The starting design is a 64-residue minibinder that lays its β-strands against the strands and neighbouring loops of its target, the gliding motility-associated lipoprotein GldH from Reichenbachiellaceae. Every structure and binding outcome here comes from computation, not from experiment.

Target sequence: MRYLSTFILCIVLISCDSSRVYEDFNDMEEAFWHLDSIQTFTFQIEDPSQRYHLMANFRNASSYPFYNLYFQYTVKDSLDNILDQKLKQVNLFDPKTGEPYGSGLGDLFDHSFVLEEDYQFPAEGTYSLSFEQYMRRDTLPFILSVGARVEFAKQ

Starting binder: DEEVEELLKQINPKSGAFLFRSKDGKLVAYTRDENRKPKYYVLENGEAKEVTKEEADKMDLTPL

Predicted complex (target, then binder):
Amino acid sequence: MRYLSTFILCIVLISCDSSRVYEDFNDMEEAFWHLDSIQTFTFQIEDPSQRYHLMANFRNASSYPFYNLYFQYTVKDSLDNILDQKLKQVNLFDPKTGEPYGSGLGDLFDHSFVLEEDYQFPAEGTYSLSFEQYMRRDTLPFILSVGARVEFAKQ
Amino acid sequence: DEEVEELLKQINPKSGAFLFRSKDGKLVAYTRDENRKPKYYVLENGEAKEVTKEEADKMDLTPL
């Protein structure tokens, strides 16, 4: 006699991002990014012997009036010492065709940019990655979110 | 580029600068000061000269 009454459908959605150490986003009020608005993301590094990728993530609307985005990123330790600070230019649209880059649904586009590859932290502890927009405009419109991602580098 | 190195040497920007070329071919740097205020510099005759945002906007700047 066999019982089929214990049919366990274990659909385990192993949707794991095994490389992710940290990922978060700040939603921008009214989709404006003011030049005084520094977006700061705080995260933990447990193993300083490993290497990491540091990334910036942006969501823009199709009405964003530029093809590019200038920003500064800053890496600090828990004592507020600057470990790295660099200016970065990225393209959100193709400058020749106007075609949007990134992954889109409707009129929103998501972008992910590598800032540092194989980055090494000096110790276990708390760190921050922050972003400051450097467009030649006090109020940058149609930026819906600014985010940071930290992930393990490949072996 | 010697021109870029000379401008950056003179202005010594804390976090660097974005570089542009004006309509008439001058090298222009955009940065921010220690109070995060926007600053514009033009290299003229080998010397960095600060200009206002209004002056820079009239130069029809193109990214390098």
């Amino acid at each position: 006699m066999r019982y089929l009454s214990t049919f366990i459908l274990c659909i385990v959605l192993i949707s794991c991002d095994s490389s992710r150490v940290y990922e978060d986003f700040n939603d921008m009020e009214e989709a404006f990014w003011h030049l005084d608005s520094i977006q700061t993301f705080t995260f933990q590094i447990e193993d300083p012997s490993q290497r990491y990728h540091l990334m910036a993530n942006f969501r823009n609307a199709s009405s964003y009036p530029f093809y590019n985005l200038y920003f500064q990123y800053t890496v600090k330790d828990s004592l507020d010492n600057i470990l790295d600070q660099k200016l970065k230019q990225v393209n959100l649209f193709d400058p020749k065709t106007g075609e949007p880059y990134g992954s889109g649904l409707g009129d929103l586009f998501d972008h992910s940019f590598v800032l540092e590859e194989d980055y090494q932290f000096p110790a276990e502890g708390t760190y921050s990655l922050s972003f400051e927009q450097y467009m030649r405009r006090d109020t940058l419109p149609f930026i819906l979110s600014v985010g940071a991602r930290v992930e393990f580098a490949k072996q | 580029d010697e021109e870029v190195e000379e401008l950056l040497k003179q202005i010594n920007p804390k976090s660097g600068a974005f570089l542009f070329r004006s309509k008439d071919g001058k090298l222009v740097a955009y940065t921010r000061d220690e109070n995060r205020k926007p600053k514009y510099y033009v290299l003229e005759n080998g010397e960095a000269k600060e200009v206002t945002k209004e002056e820079a906007d009239k130069m029809d700047l193109t990214p390098l």

On the binder's first strand, F18 rests against target Y70, L87, K88 and Y134, and F20 also meets Y70. Binder Y30, on the second strand, lies against target Y134 and R136. The polar contacts include salt bridges from binder R32 to target E132, from binder R36 to target D36 and E132, and from binder D57 to target R136. Each variant is compared with the best design so far, called the incumbent, and mutations always refer to the binder.

We begin with F20L, and the short version is that binding is likely worse. The phenylalanine sits against target Y70, whereas the leucine variant cannot be placed on the target with confidence. Leucine is still hydrophobic, so the loss may lie in the broad, flat ring, which suits a tyrosine partner.

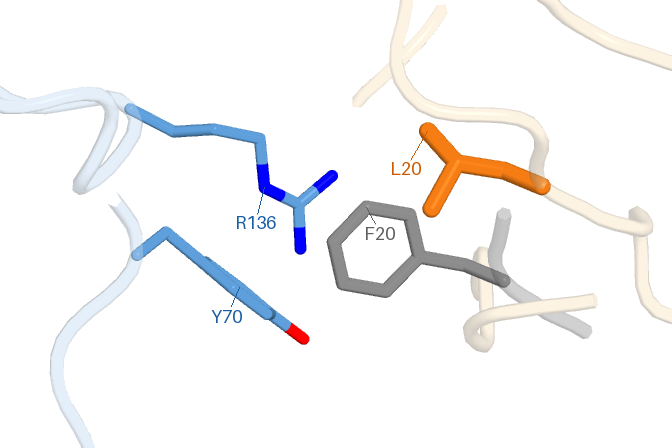
F20L beside target Y70 and R136, with the old side chain in gray, the new one in orange and target residues in blue. Dashes in these pictures mark polar contacts in a single prediction; the description keeps to bonds found in a majority of the models.

Relative to the incumbent, A17S weakens the predicted association. This first-strand alanine only grazes target L87, and the serine variant has no reliable docked position. A hydroxyl may be unwelcome beside a leucine, though so slight a contact explains little.

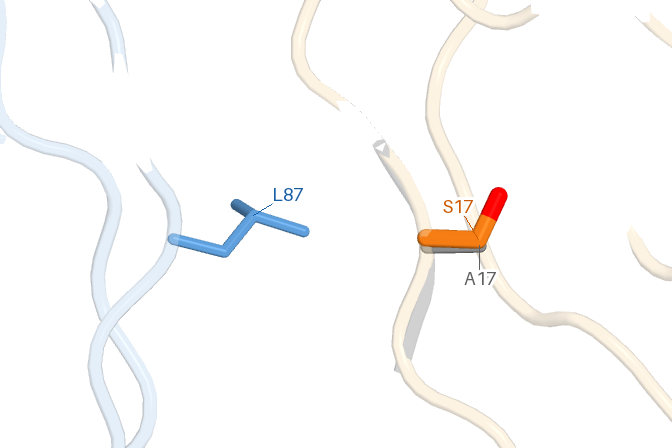
A17S near target L87.

Carrying R36W, the design is probably a much stronger binder, and it becomes the incumbent. On the third strand, the arginine pairs with target D36 and E132 and leans on I38. With tryptophan the binder shifts, and the new ring lies against target Q72, Q85, K86 and L87, with a hydrogen bond to Q85. An indole suits such a patch because it can cover the carbon portions of polar side chains while also donating a hydrogen bond.

The shift is felt across the interface. Binder F18 gains target F71, the backbone of binder L19 bonds to target Y70, and binder Y30 leaves target M135 and R136 for L87. Binder R32 gives up its salt bridge to E132. The predicted gain may therefore belong to the whole new arrangement as much as to the ring.

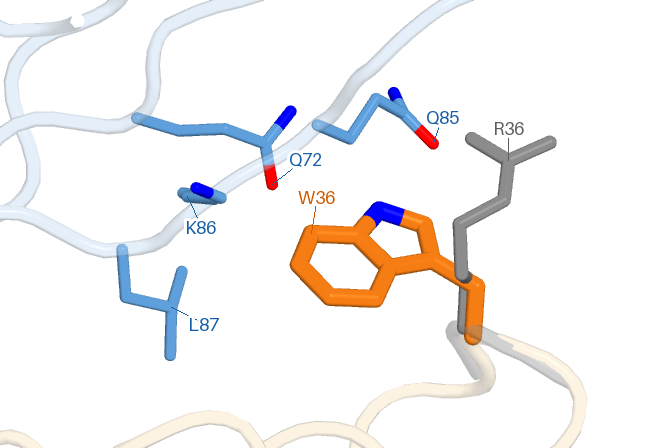
R36W with target Q72, Q85, K86 and L87, the two binders superimposed.

For L61I, the short version is likely no change, so the incumbent stays. Leucine and isoleucine both rest against target R136 from this loop position. The contact seems to accept a hydrocarbon side chain with either branching pattern.

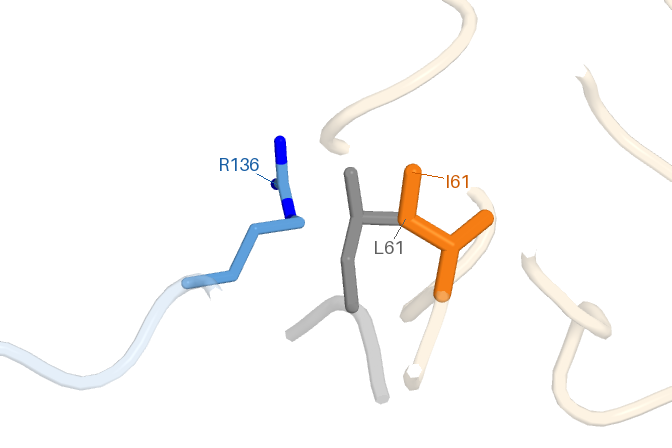
L61I beside target R136.

Relative to the incumbent, A56L greatly weakens the predicted association. The alanine, in the second helix, is only just within reach of target R136, and no dependable complex emerges with leucine. The contacts do not explain this, although a larger side chain could disturb the binder's own packing.

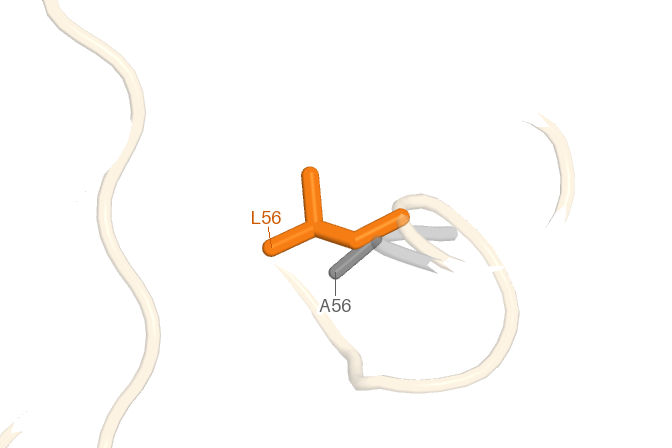
A56L overlaid on the incumbent's pose, with no target residue close enough to be drawn.

With F20A, the design is probably a much weaker binder than the incumbent. In the shifted pose, F20 touches both target Y70 and R136, and cutting it back to a methyl group leaves the binding mode uncertain. Together with F20L, this suggests that the site needs the reach and flat face of a ring.

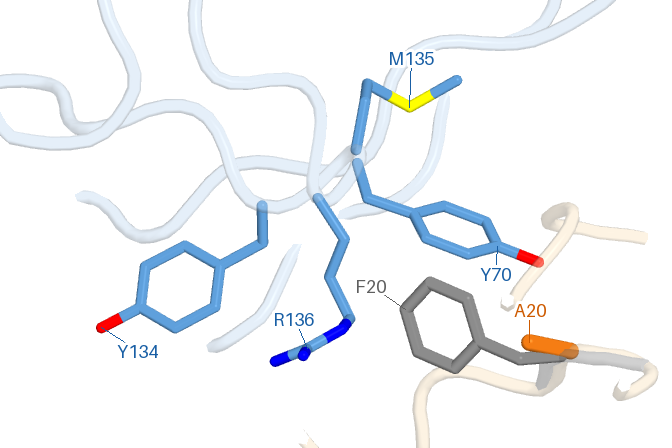
F20A overlaid on the incumbent's pose, with target Y70, Y134, M135 and R136.

The short version for R32K is likely better binding, and it joins R36W in the incumbent. The second-strand arginine hydrogen-bonds to target Q72 and Y134 and lies against L87. Lysine keeps only the L87 contact, while binder W36 picks up a hydrogen bond to Q72. Perhaps the slimmer side chain, with the same charge, leaves the tryptophan room to settle. Notice that a residue can lose hydrogen bonds of its own while the design as a whole is predicted to improve.

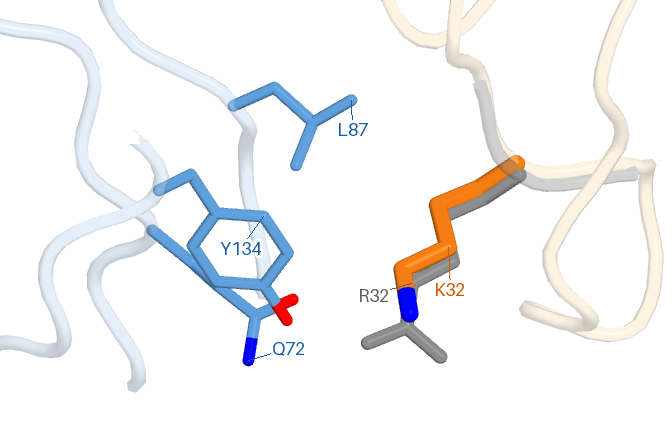
R32K with target Q72, L87 and Y134.

Set against the incumbent, F18M sharply weakens the modelled association. F18 is surrounded by target Y70, F71, L87, K88 and Y134, and with methionine the binder finds no convincing placement. A flexible, narrow chain probably cannot fill this largely aromatic pocket as a rigid ring does.

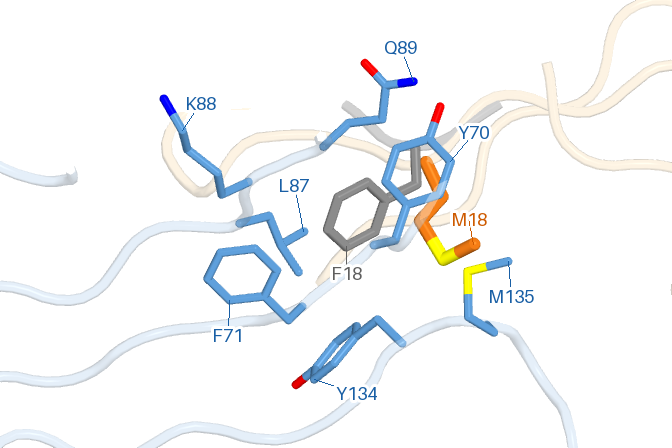
F18M among target Y70, F71, L87, K88 and Y134.

Carrying L19V, the design probably binds about as well as the incumbent, which stays in place. This first-strand position bonds to target Y70 through its backbone, and valine does so just as leucine does. Elsewhere, binder S15 gains a main-chain hydrogen bond with target L87, while the backbone of binder L61 loses its bond to target R137. These changes may roughly cancel.

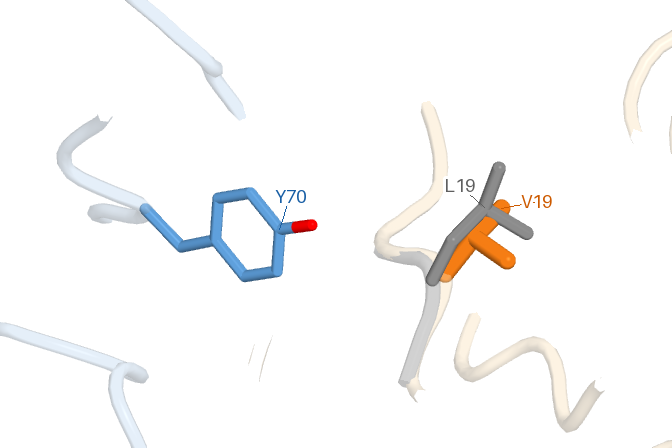
L19V beside target Y70.

For Y30V together with P63L, the short version is likely much worse binding. Binder Y30 covers target L87 and Y134, and P63, in the terminal loop, nestles against target F66, Y70 and M135. The double mutant yields no trustworthy pose. Valine removes an aromatic surface and leucine frees a backbone that proline restrains, so either could be responsible.

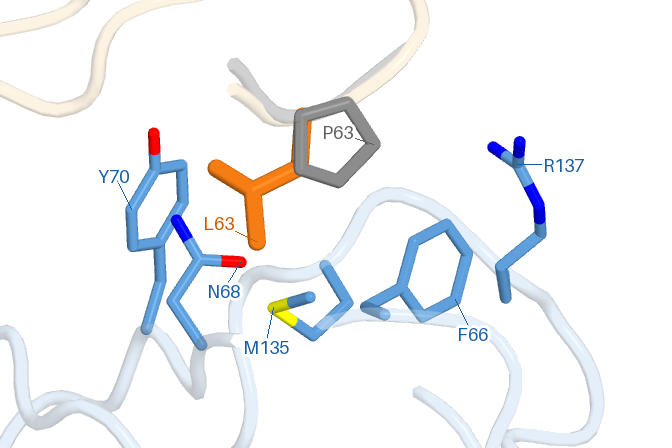
P63L overlaid on the incumbent's pose, with target F66, N68, Y70, M135 and R137.

Relative to the incumbent, S15I greatly weakens the predicted association. The loop serine merely brushes target L87, whereas isoleucine packs against it and forms a main-chain hydrogen bond with it. Locally that looks attractive, but binder K32 and W36 both lose L87, and W36 also loses its bond to target Q72. In this setting, the isoleucine appears to make its contact at its neighbours' expense.

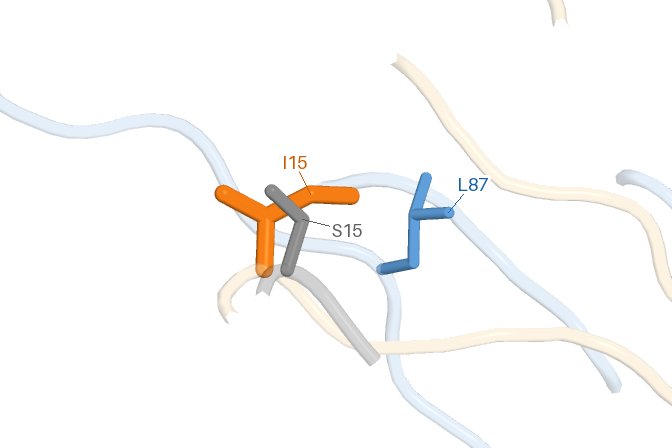
S15I beside target L87.

With both F20L and A56N, the design is probably a far weaker binder. The ring that meets target Y70 and R136 is replaced, the alanine at the edge of R136 becomes larger and polar, and the resulting complex is too uncertain to read. F20L alone is already unfavorable in the starting design, but the share due to A56N is unknown.

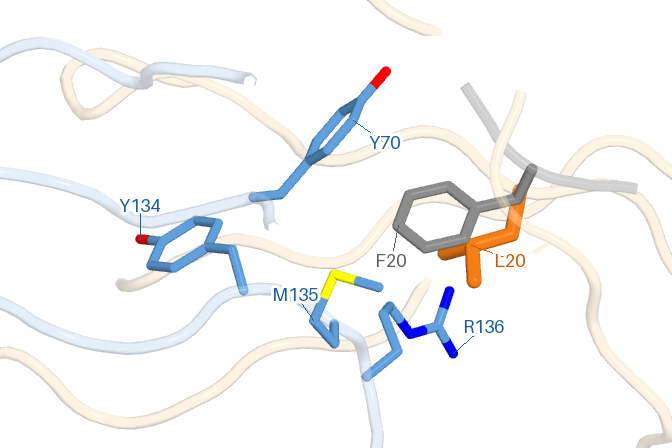
F20L with target Y70, Y134, M135 and R136.

The short version for D57N is likely no change, and the incumbent keeps its aspartate. The salt bridge from the second helix to target R136 becomes a neutral hydrogen bond. A polar partner of this size seems sufficient, with the negative charge adding little.

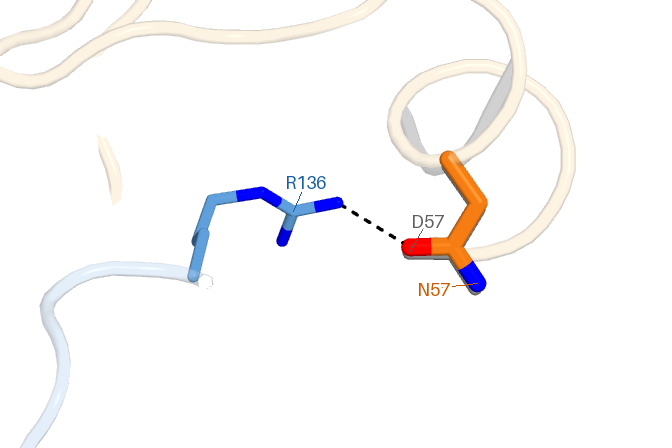
D57N beside target R136.

Compared with the incumbent, F18W greatly weakens the computed association. Phenylalanine fits among target Y70, F71, L87, K88 and Y134, but the tryptophan variant cannot be docked with any assurance. The larger ring system may simply not fit. Since methionine also fares badly, the pocket seems to select for shape as well as hydrophobicity.

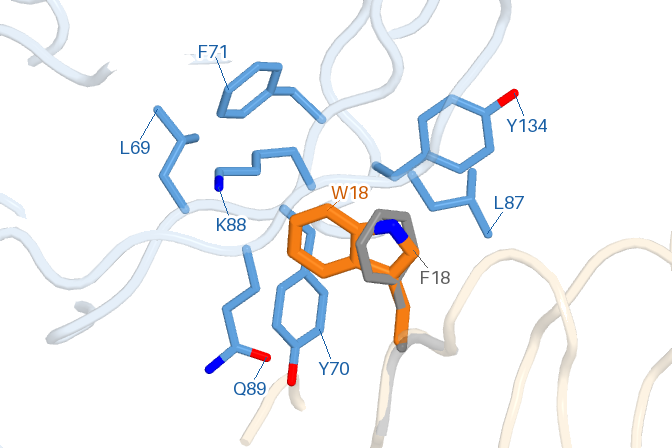
F18W overlaid on the incumbent's pose, with target Y70, F71, L87, K88 and Y134.

Carrying T62V, the design is probably a weaker binder than the incumbent. This loop threonine lightly touches target F66 and R137, and valine retains only the touch on R137. The two side chains are similar in shape, so the hydroxyl may help to organize the loop, but these faint contacts do not settle the matter.

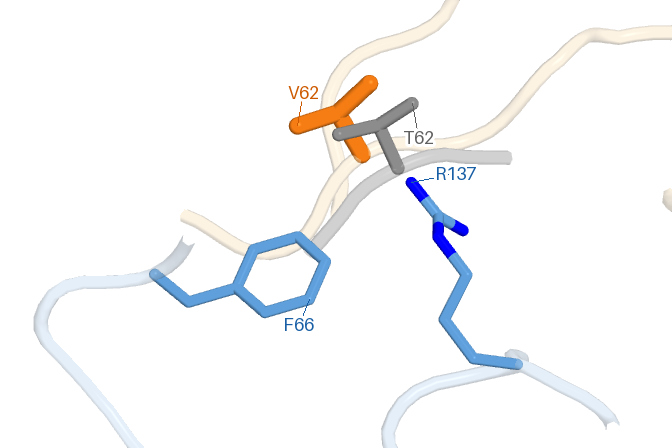
T62V near target F66 and R137.

For Y30I combined with L61G, the short version is likely far worse binding. Position 30 exchanges target L87 and Y134 for R136. Glycine at 61 loses the packing on R136 and the backbone bond to R137, which it now only grazes. Binder F18 also moves toward R136, leaving target F71, L87 and K88. New hydrogen bonds, from the backbone of binder S15 to L87 and from binder K32 to Q72, apparently cannot make up for this. The disturbed F18 pocket is a plausible cause, but the effects of the two mutations cannot be separated.

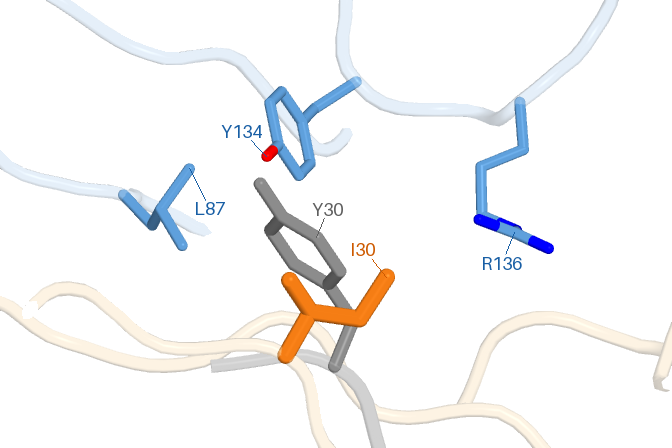
Y30I with target L87, Y134 and R136.

Relative to the incumbent, S15I together with L19V strengthens the predicted association, and both are carried forward. Where serine only skims target L87, I15 packs on K86 and L87 and forms the main-chain bond with L87. V19 preserves the backbone bond to target Y70. Binder K32 again leaves L87, but this time it hydrogen-bonds to target Q72 and Q85, while binder W36 leaves Q72 and reaches target I82.

On the same incumbent, S15I alone is predicted to be much worse and L19V alone about neutral, so the gain belongs to the pair. Valine may adjust the first strand enough for the isoleucine to fit and for its neighbours to find new partners.

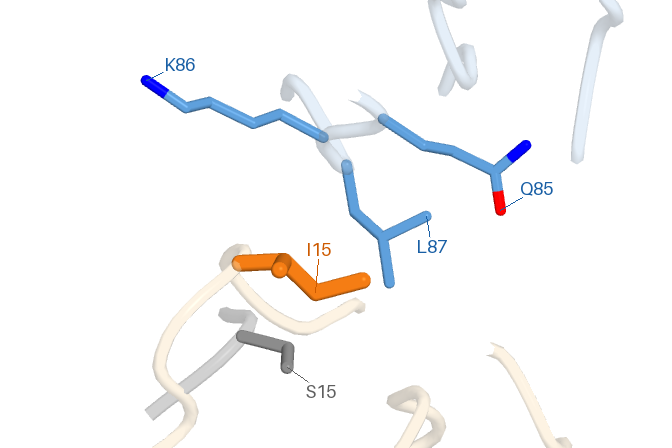
S15I with target Q85, K86 and L87.

The best design overall carries S15I, L19V, R32K and R36W. Its modelled interface is confident, and it is predicted to bind far better than the starting design.

Final binder: DEEVEELLKQINPKIGAFVFRSKDGKLVAYTKDENWKPKYYVLENGEAKEVTKEEADKMDLTPL

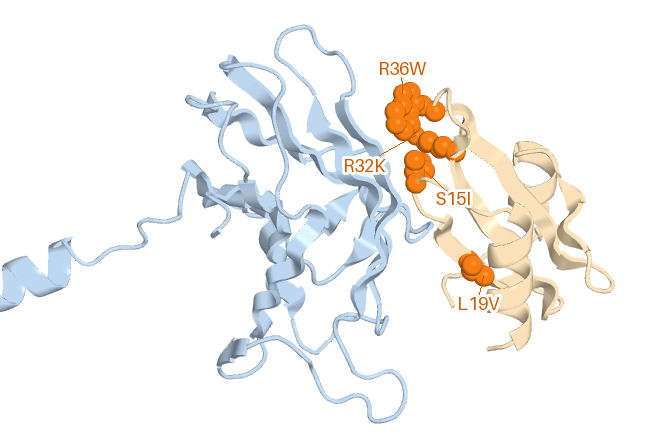
The whole final complex, with the target in pale blue, the binder in pale orange and the side chains that differ from the start as orange spheres.

For this target, the predictions favor a binder built around two phenylalanines: F18 in the pocket formed by target Y70, F71, L87, K88 and Y134, and F20 against target Y70 and R136. Binder Y30, over target L87 and Y134, and P63, against target F66, Y70 and M135, are also worth keeping, although they are changed only in double mutants. Backbone hydrogen bonds from binder V19 and L64 to target Y70, and from L64 to Y67, accompany this packing.

Along the target stretch from I82 to L87, the predictions favor tryptophan at binder position 36, lysine over arginine at 32 beside target Q72 and Q85, and isoleucine at 15 provided that valine occupies 19. Target R136 appears less demanding of its other partners, accepting leucine or isoleucine at binder position 61 and aspartate or asparagine at 57.

The changes the predictions disfavor are methionine or tryptophan at 18, smaller aliphatic side chains at 20, and isoleucine at 15 on its own. They also favor leaving binder A17, A56 and T62 as they are, even though these residues hardly touch the target.